A minibinder against a Chromobacterium NlpC/P60 protein

How does a binder hold a surface that offers so few large side chains? This site on an NlpC/P60 family protein from Chromobacterium combines a small aliphatic patch with glycines and exposed backbone. A partner has to cover the greasy parts without stranding peptide groups that would otherwise hydrogen-bond to water.

The target sequence, which may be one domain of the protein: MIQHIDLLGTPYLENGRMGDAGIDCYGLLIEMMRRAGTPIPDIYNPEGGQTACARVFAQNLDAWRPCEPKAGCAVLIRIGRHNSHCGFLLDPFTMIHTWEGAGGVVVEKLNAWRQRIVGFYEFAGTQ

The starting minibinder, 78 residues long: SRAQDIADAETYVRTILKLIRRGFPPEQIDLVADEFNATMTRLGGSERLARTAVDAAKRGDARTHREAGEALLREVRQ

A model of the two together, with the target as the first chain:
């Protein structure tokens, strides 16, 4: 399992990255993808990570392919009418993610979010 | 490796204290406490101290968890 326990309890911070006072959902995805050996570009959105999360994948569809849930892939989750976020799968049933409502980085079962999951995506890279 | 298990156990003590201090859901503390216990078993740490540290974590008792966890770490580093 990819090392992740040191990140649990990191506060949520809009546009936060590793080394800041907190981390947002895309910042956490960047770090988990780096740990998994599949680094992804940082796509900074000054409007906030949760509002921009679906836009990140929509703007990068060629780099992200839909997949079945598996360790190392991303999950896109709708959390409100205007908010969505991403998570990273530790295994086919479990994700690590962070969002403003949770206050920080947590590990949760995907089943708790089943009705809000938009899809699973693996990073295919840029050509 | 034993050195990696010791480093992981140190991380688990700090992470548990952070989760308690910041008021994260008890399920997050339980997950890390179970990893800590498994790691201490591999290291051959005192079963009594490990139970003390795990039980303290699960009830949110940061002081008892830190004291028992640090005692375990001193023991396994020898």
């Amino acid at each position: 399992m990819i090392q992740h326990i040191d990140l649990l309890g990191t506060p949520y911070l809009e546009n936060g990255r590793m080394g800041d006072a907190g981390i947002d959902c895309y910042g956490l995805l960047i770090e988990m993808m780096r740990r998994a050996g599949t680094p992804i570009p940082d796509i900074y959105n000054p409007e906030g990570g949760q509002t921009a999360c679906a836009r990140v994948f929509a703007q990068n569809l060629d780099a992200w392919r839909p997949c079945e849930p598996k360790a190392g892939c991303a999950v896109l989750i709708r959390i409100g009418r205007h908010n969505s976020h991403c998570g990273f799968l530790l295994d086919p049933f479990t994700m690590i993610h962070t969002w403003e409502g949770a206050g920080g980085v947590v590990v949760e079962k995907l089943n708790a979010w089943r009705q809000r999951i938009v899809g699973f995506y693996e990073f295919a890279g840029t050509q | 490796s034993r050195a990696q298990d010791i480093a992981d156990a140190e991380t688990y003590v700090r992470t548990i204290l952070k989760l308690i201090r910041r008021g994260f859901p008890p399920e997050q503390i339980d997950l890390v406490a179970d990893e800590f216990n498994a790691t201490m078993t591999r290291l051959g740490g005192s079963e009594r101290l490990a139970r003390t540290a795990v039980d303290a974590a699960k009830r949110g008792d940061a002081r008892t968890h830190r004291e028992a966890g640090e005692a375990l770490l001193r023991e396994v580093r020898q």

Nothing here is measured; all structures and binding effects are computational predictions.

On the binder's first helix, Thr11 meets target Asp6, Tyr12 and Thr15 meet target Ile5, and Leu19 meets target Leu8, while Lys18 and Arg22 hydrogen-bond to the target backbone. Binder Phe24 reaches over from the following loop, and the second helix contributes Gln28, Leu31, Val32 and Glu35. Each variant is built on and compared with the reference, the best design so far, beginning with this one.

1. The Y12F and Q28L variant is predicted to bind far more weakly than the reference. Binder Tyr12 normally rests on target Ile5, while Gln28 lies against target Val106 and hydrogen-bonds to the backbone of Val107. The variant has no reliable placement on the target. Losing the glutamine amide is a plausible cause, but the tyrosine hydroxyl disappears at the same time.

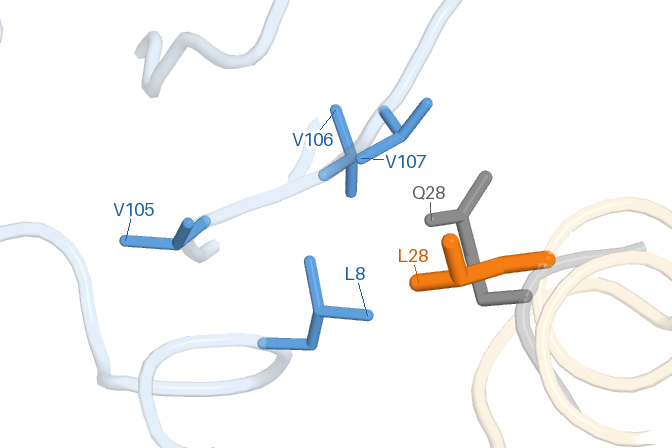
Q28L beside target Leu8, Val106 and Val107, with the old side chain gray, the new one orange and the target's residues blue. Here and below, any dashes link polar atoms that lie close in one sampled model; the text goes by what most predictions agree on, which may be fewer bonds.

2. L19V with R22H makes predicted binding much weaker. In the reference, binder Leu19 touches target Leu8, and Arg22 bonds to the backbone of target Gly9 while leaning on Pro11. Both replacements are shorter and may fail to span the gap from the first helix, though the modelled complex is too uncertain to show this.

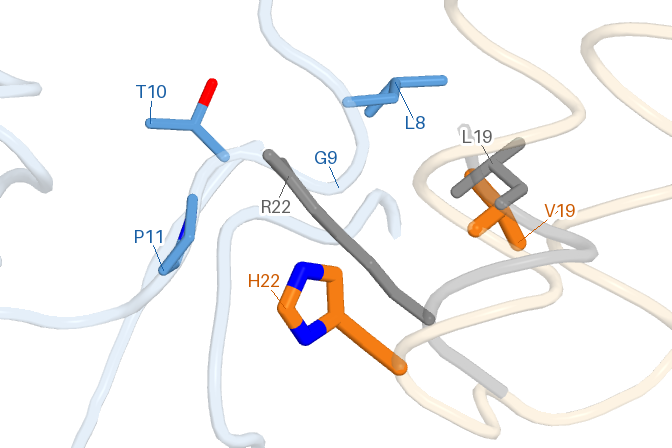
L19V and R22H near target Leu8, Gly9, Thr10 and Pro11.

3. Predicted binding strength for the Y12H and F24R variant seems far lower than for the reference. Binder Phe24 ordinarily covers target Gly9, Gly103, Gly104 and Val106, where the glycines let a flat ring approach the backbone. No convincing bound arrangement emerges. Charged, flexible arginine probably suits that surface poorly, and histidine may also offer target Ile5 less than tyrosine does.

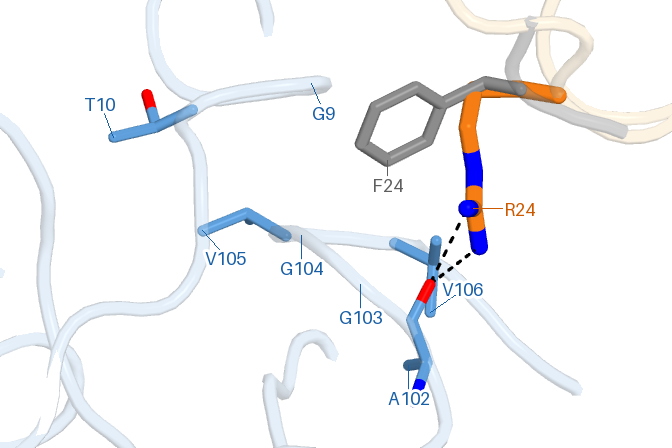
F24R with target Gly9, Gly103, Gly104 and Val106.

4. With Q4T and K18Y, the variant is expected to bind much more weakly than the reference. Binder Gln4 has no lasting target contact, but Lys18, further along the first helix, bonds to the backbone of target Asp6 and Leu8 and touches Gly9. Tyrosine is unlikely to reproduce that ammonium bridge, which makes it the likelier culprit, although the variant's contacts are unresolved.

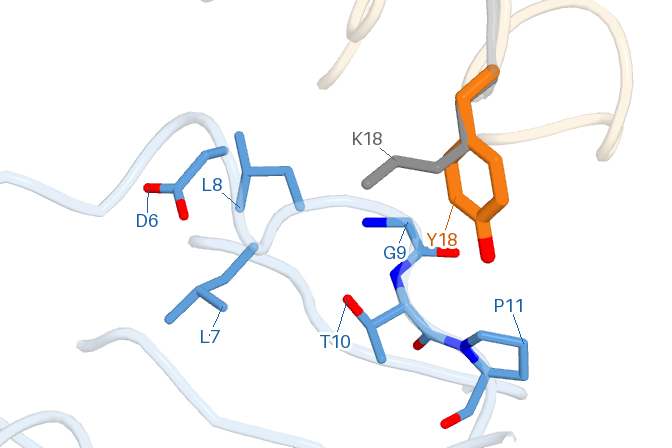
K18Y overlaid on the reference pose, near target Asp6, Leu8 and Gly9.

5. K18F with F24Q makes modelled binding far weaker. Phenylalanine at binder position 18 cannot donate lysine's hydrogen bonds, and glutamine at 24 puts a polar amide where a ring covered the target's glycines. Either change could explain why the binder finds no dependable position.

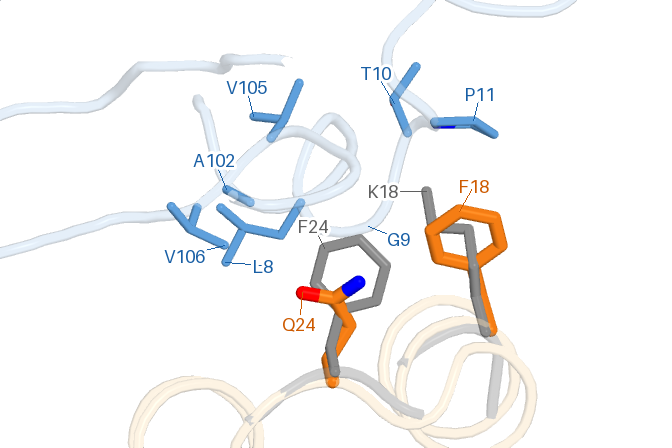
K18F and F24Q overlaid on the reference pose, near target Leu8, Gly9 and Val106.

6. Predicted binding strength for the I29V and A57L variant seems higher than for the reference. These positions, on the binder's second and third helices, have no persistent target contact before or after. Elsewhere, binder Thr15 now reaches target Leu8, and Leu19 reaches target Gly9. The helices may settle differently against one another, though neither substitution can be credited alone. Both are carried forward in the new reference.

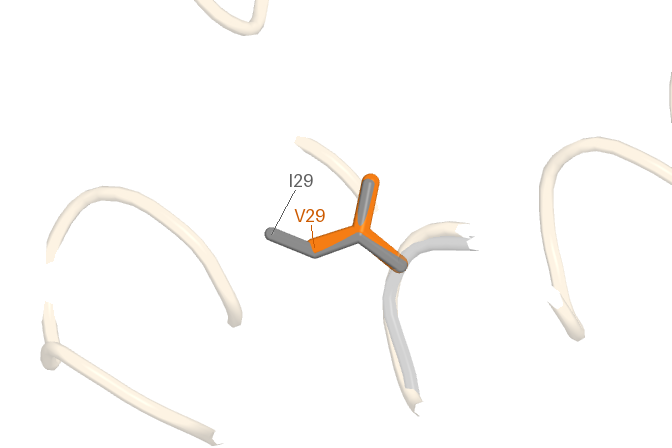
I29V on the binder's second helix, with no target residue close enough to draw.

7. The K18R and F24R variant is computed to bind far more weakly than the reference. Arginine keeps the charge at binder position 18, but presents its donors to the target backbone in a different geometry. At 24 it again displaces the ring from the glycine-rich surface. With no trustworthy complex and both changes present, whether arginine could stand in for Lys18 remains open.

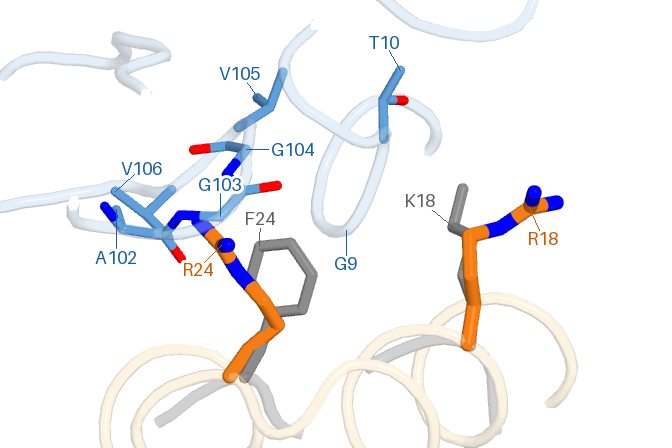
F24R and K18R overlaid on the reference pose, near target Gly9, Gly103, Gly104 and Val106.

8. Q28F makes predicted binding much weaker. This lone substitution isolates binder Gln28, which lies along the target strand at Val106 and bonds to the backbone of Val107. The phenylalanine version has no well-defined binding mode. Together with the earlier leucine variant, this suggests that the strand needs a polar partner despite its greasy valines, though the ring's bulk may also matter.

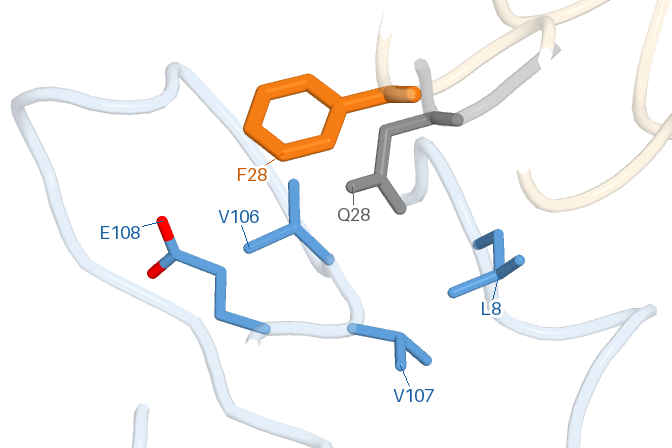
Q28F beside target Val106, Val107 and Glu108.

9. Modelled binding strength for the T15Q and V32M variant seems far below that of the reference. Binder Thr15 touches target Ile5 and Leu8 from the first helix, and Val32 meets the same Ile5 from the second. Swapping compact, branched side chains for long ones may crowd this spot, but the variant cannot be placed well enough to tell.

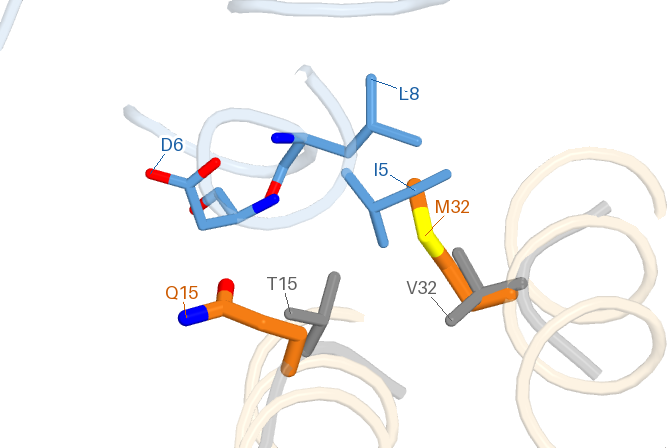
T15Q and V32M overlaid on the reference pose, around target Ile5, Asp6 and Leu8.

10. With L19W and V32R, the variant is predicted to bind much more weakly than the reference. Binder Leu19 sits against target Leu8 and Gly9, and Val32 against target Ile5. The substitutions bring a large indole and a positive charge to this nonpolar patch, and no credible pose results. Crowding and the cost of burying charge are both reasonable suspects.

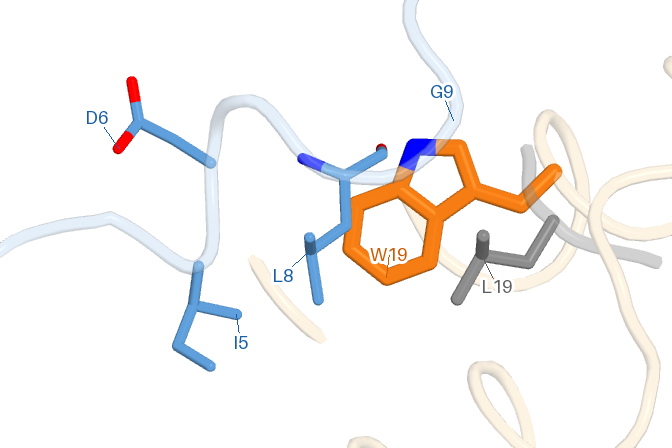
L19W overlaid on the reference pose, near target Ile5, Leu8 and Gly9.

11. G60A with H65R makes predicted binding stronger. Binder position 60 lies in a loop and 65 on the fourth helix, and neither engages the target consistently in either design. The only contact change is that binder Leu19 lets go of target Gly9, so the contacts do not explain the gain. Both substitutions join the reference.

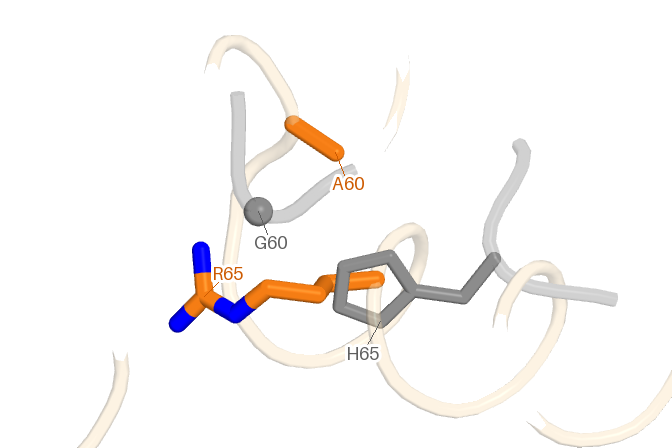
G60A and H65R on the binder, with no target residue near enough to show.

12. Computed binding strength for the L31Y variant seems higher than for the reference. Leucine at this second-helix position touches only target Val107. Tyrosine keeps that contact, extends to target His4, Ile5 and Leu8, and hydrogen-bonds to His4. Binder Thr15 also gains a bond to the backbone of target Ile5. A ring tipped with a hydroxyl appears well matched to an aliphatic patch edged by histidine. This variant becomes the reference.

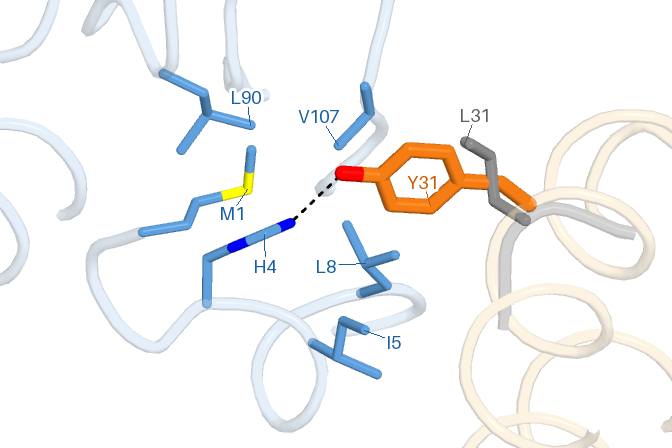
L31Y among target His4, Ile5, Leu8 and Val107.

13. The Y12F and Y31W variant is expected to bind more weakly than the reference. Binder Phe12 still touches target Ile5. Trp31 keeps the bond to target His4 and the contact with Val107, but trades Ile5 and Leu8 for Met1 and Thr94. Binder Gln28 adds packing against target Val107, while Thr15 loses its backbone bond and its contact with target Leu8. The larger ring may shift the interface, though Y12F could contribute.

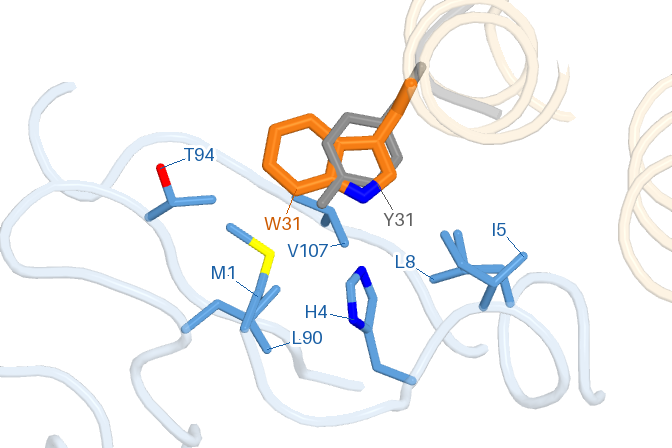
Y31W with target Met1, His4, Ile5, Leu8, Thr94 and Val107.

14. F24A makes modelled binding far weaker. Alanine in the binder's loop retains none of the ring's contacts with target Gly9, Gly103, Gly104 and Val106, and binder Thr15 slips off target Leu8. Here the importance of Phe24 is isolated. A methyl group presumably cannot cover this surface, and loss of the ring would also fit the arginine and glutamine variants.

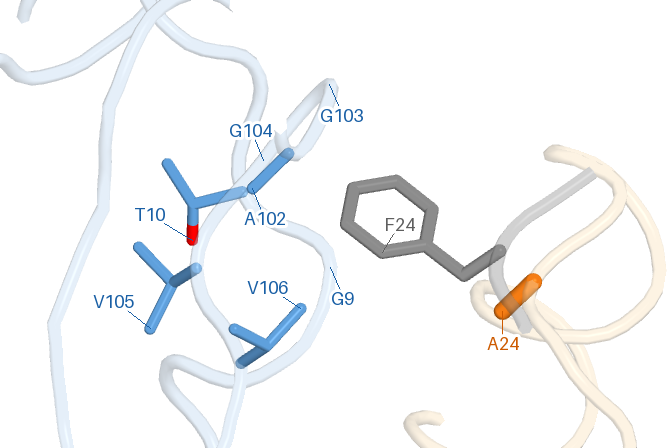
F24A opposite target Gly9, Gly103, Gly104 and Val106.

15. Predicted binding strength for the Y31D and E35A variant seems much lower than for the reference. Aspartate puts a short, charged group where binder Tyr31 spans target His4 and the aliphatic patch, while alanine trims away the Glu35 side chain that meets target Ile5. The binder's position becomes uncertain, perhaps because its second helix has too little surface left to offer.

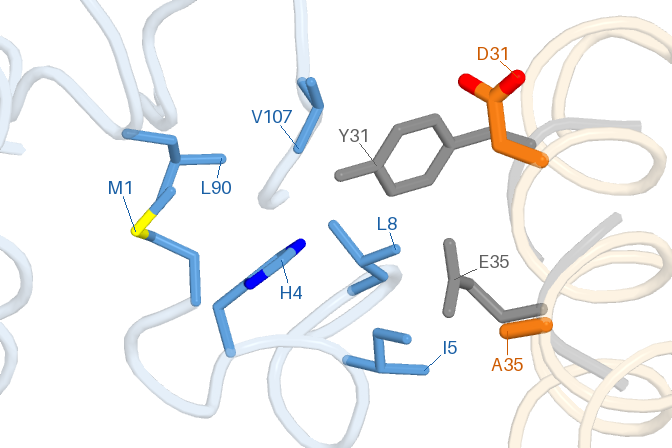
Y31D and E35A near target His4, Ile5, Leu8 and Val107.

16. With R22D and V32L, the variant is computed to bind far more weakly than the reference. Binder Leu32 touches target Leu8 as well as Ile5, but Asp22 gives up arginine's hold on target Gly9 and Pro11. The backbone bonds from binder Thr15 to target Ile5 and from Lys18 to target Asp6 also vanish, as does binder Glu35's contact. Aspartate is probably too short and lacks a donor, though the larger leucine may also disturb its neighbours.

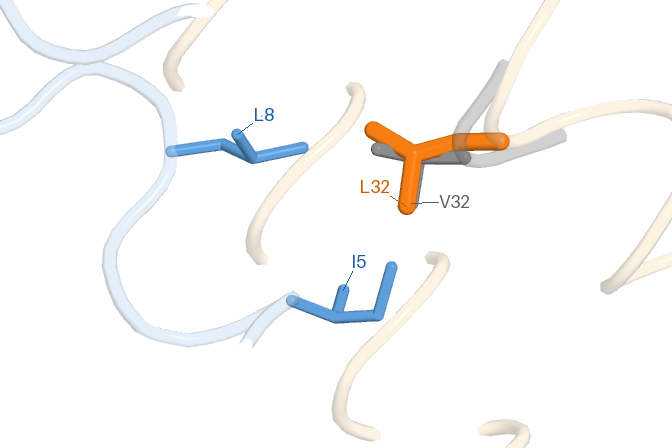
V32L beside target Ile5 and Leu8.

17. Q28I with Y31M makes predicted binding much weaker. In the reference, these binder positions hydrogen-bond to the backbone of target Val107 and to target His4. Both replacements are nonpolar, and the complex is no longer reliably defined. Hydrophobic surface alone seems a poor exchange, although the two effects cannot be separated.

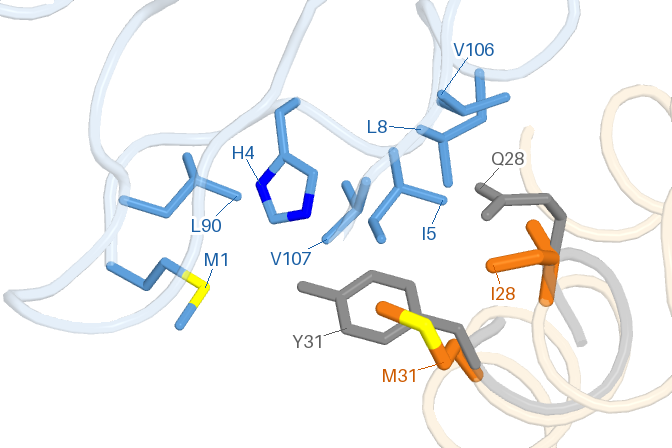
Q28I and Y31M near target His4, Ile5, Val106 and Val107.

The best design overall is variant 12, which carries I29V, L31Y, A57L, G60A and H65R. It is predicted to bind far better than the starting design, with a confidently modelled interface.

Its sequence: SRAQDIADAETYVRTILKLIRRGFPPEQVDYVADEFNATMTRLGGSERLARTAVDALKRADARTRREAGEALLREVRQ

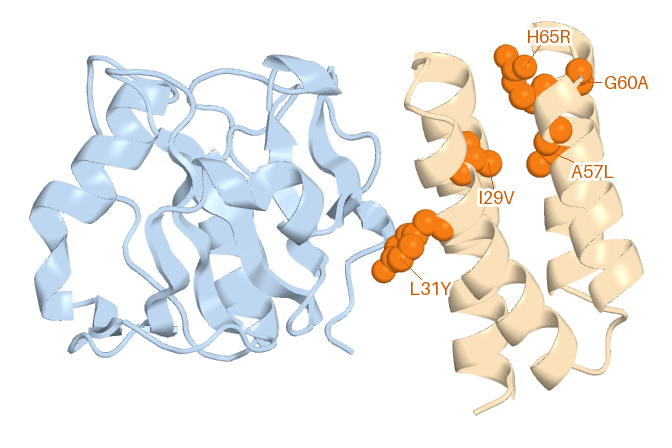
The final complex, with the target pale blue, the binder pale orange and side chains that differ from the start shown as orange spheres.

The predictions favor a binder with two aromatic anchors: phenylalanine at 24 over the target's glycines, and tyrosine at 31 across target His4, Ile5, Leu8 and Val107. Between them, they favor glutamine at 28 to pair with the target strand's backbone. Each of these choices is supported by a single substitution.

Paired substitutions suggest, less directly, keeping the binder's long donors Lys18 and Arg22 for the target backbone, and the modestly sized Thr15, Leu19 and Val32 around target Ile5 and Leu8. Binder Thr11, Tyr12 and Glu35 complete the interface, and changes outside it can help too. The predictions argue against removing the anchor rings, adding charge or much bulk at the aliphatic patch, and replacing a side chain that bonds to the target backbone with a purely greasy one.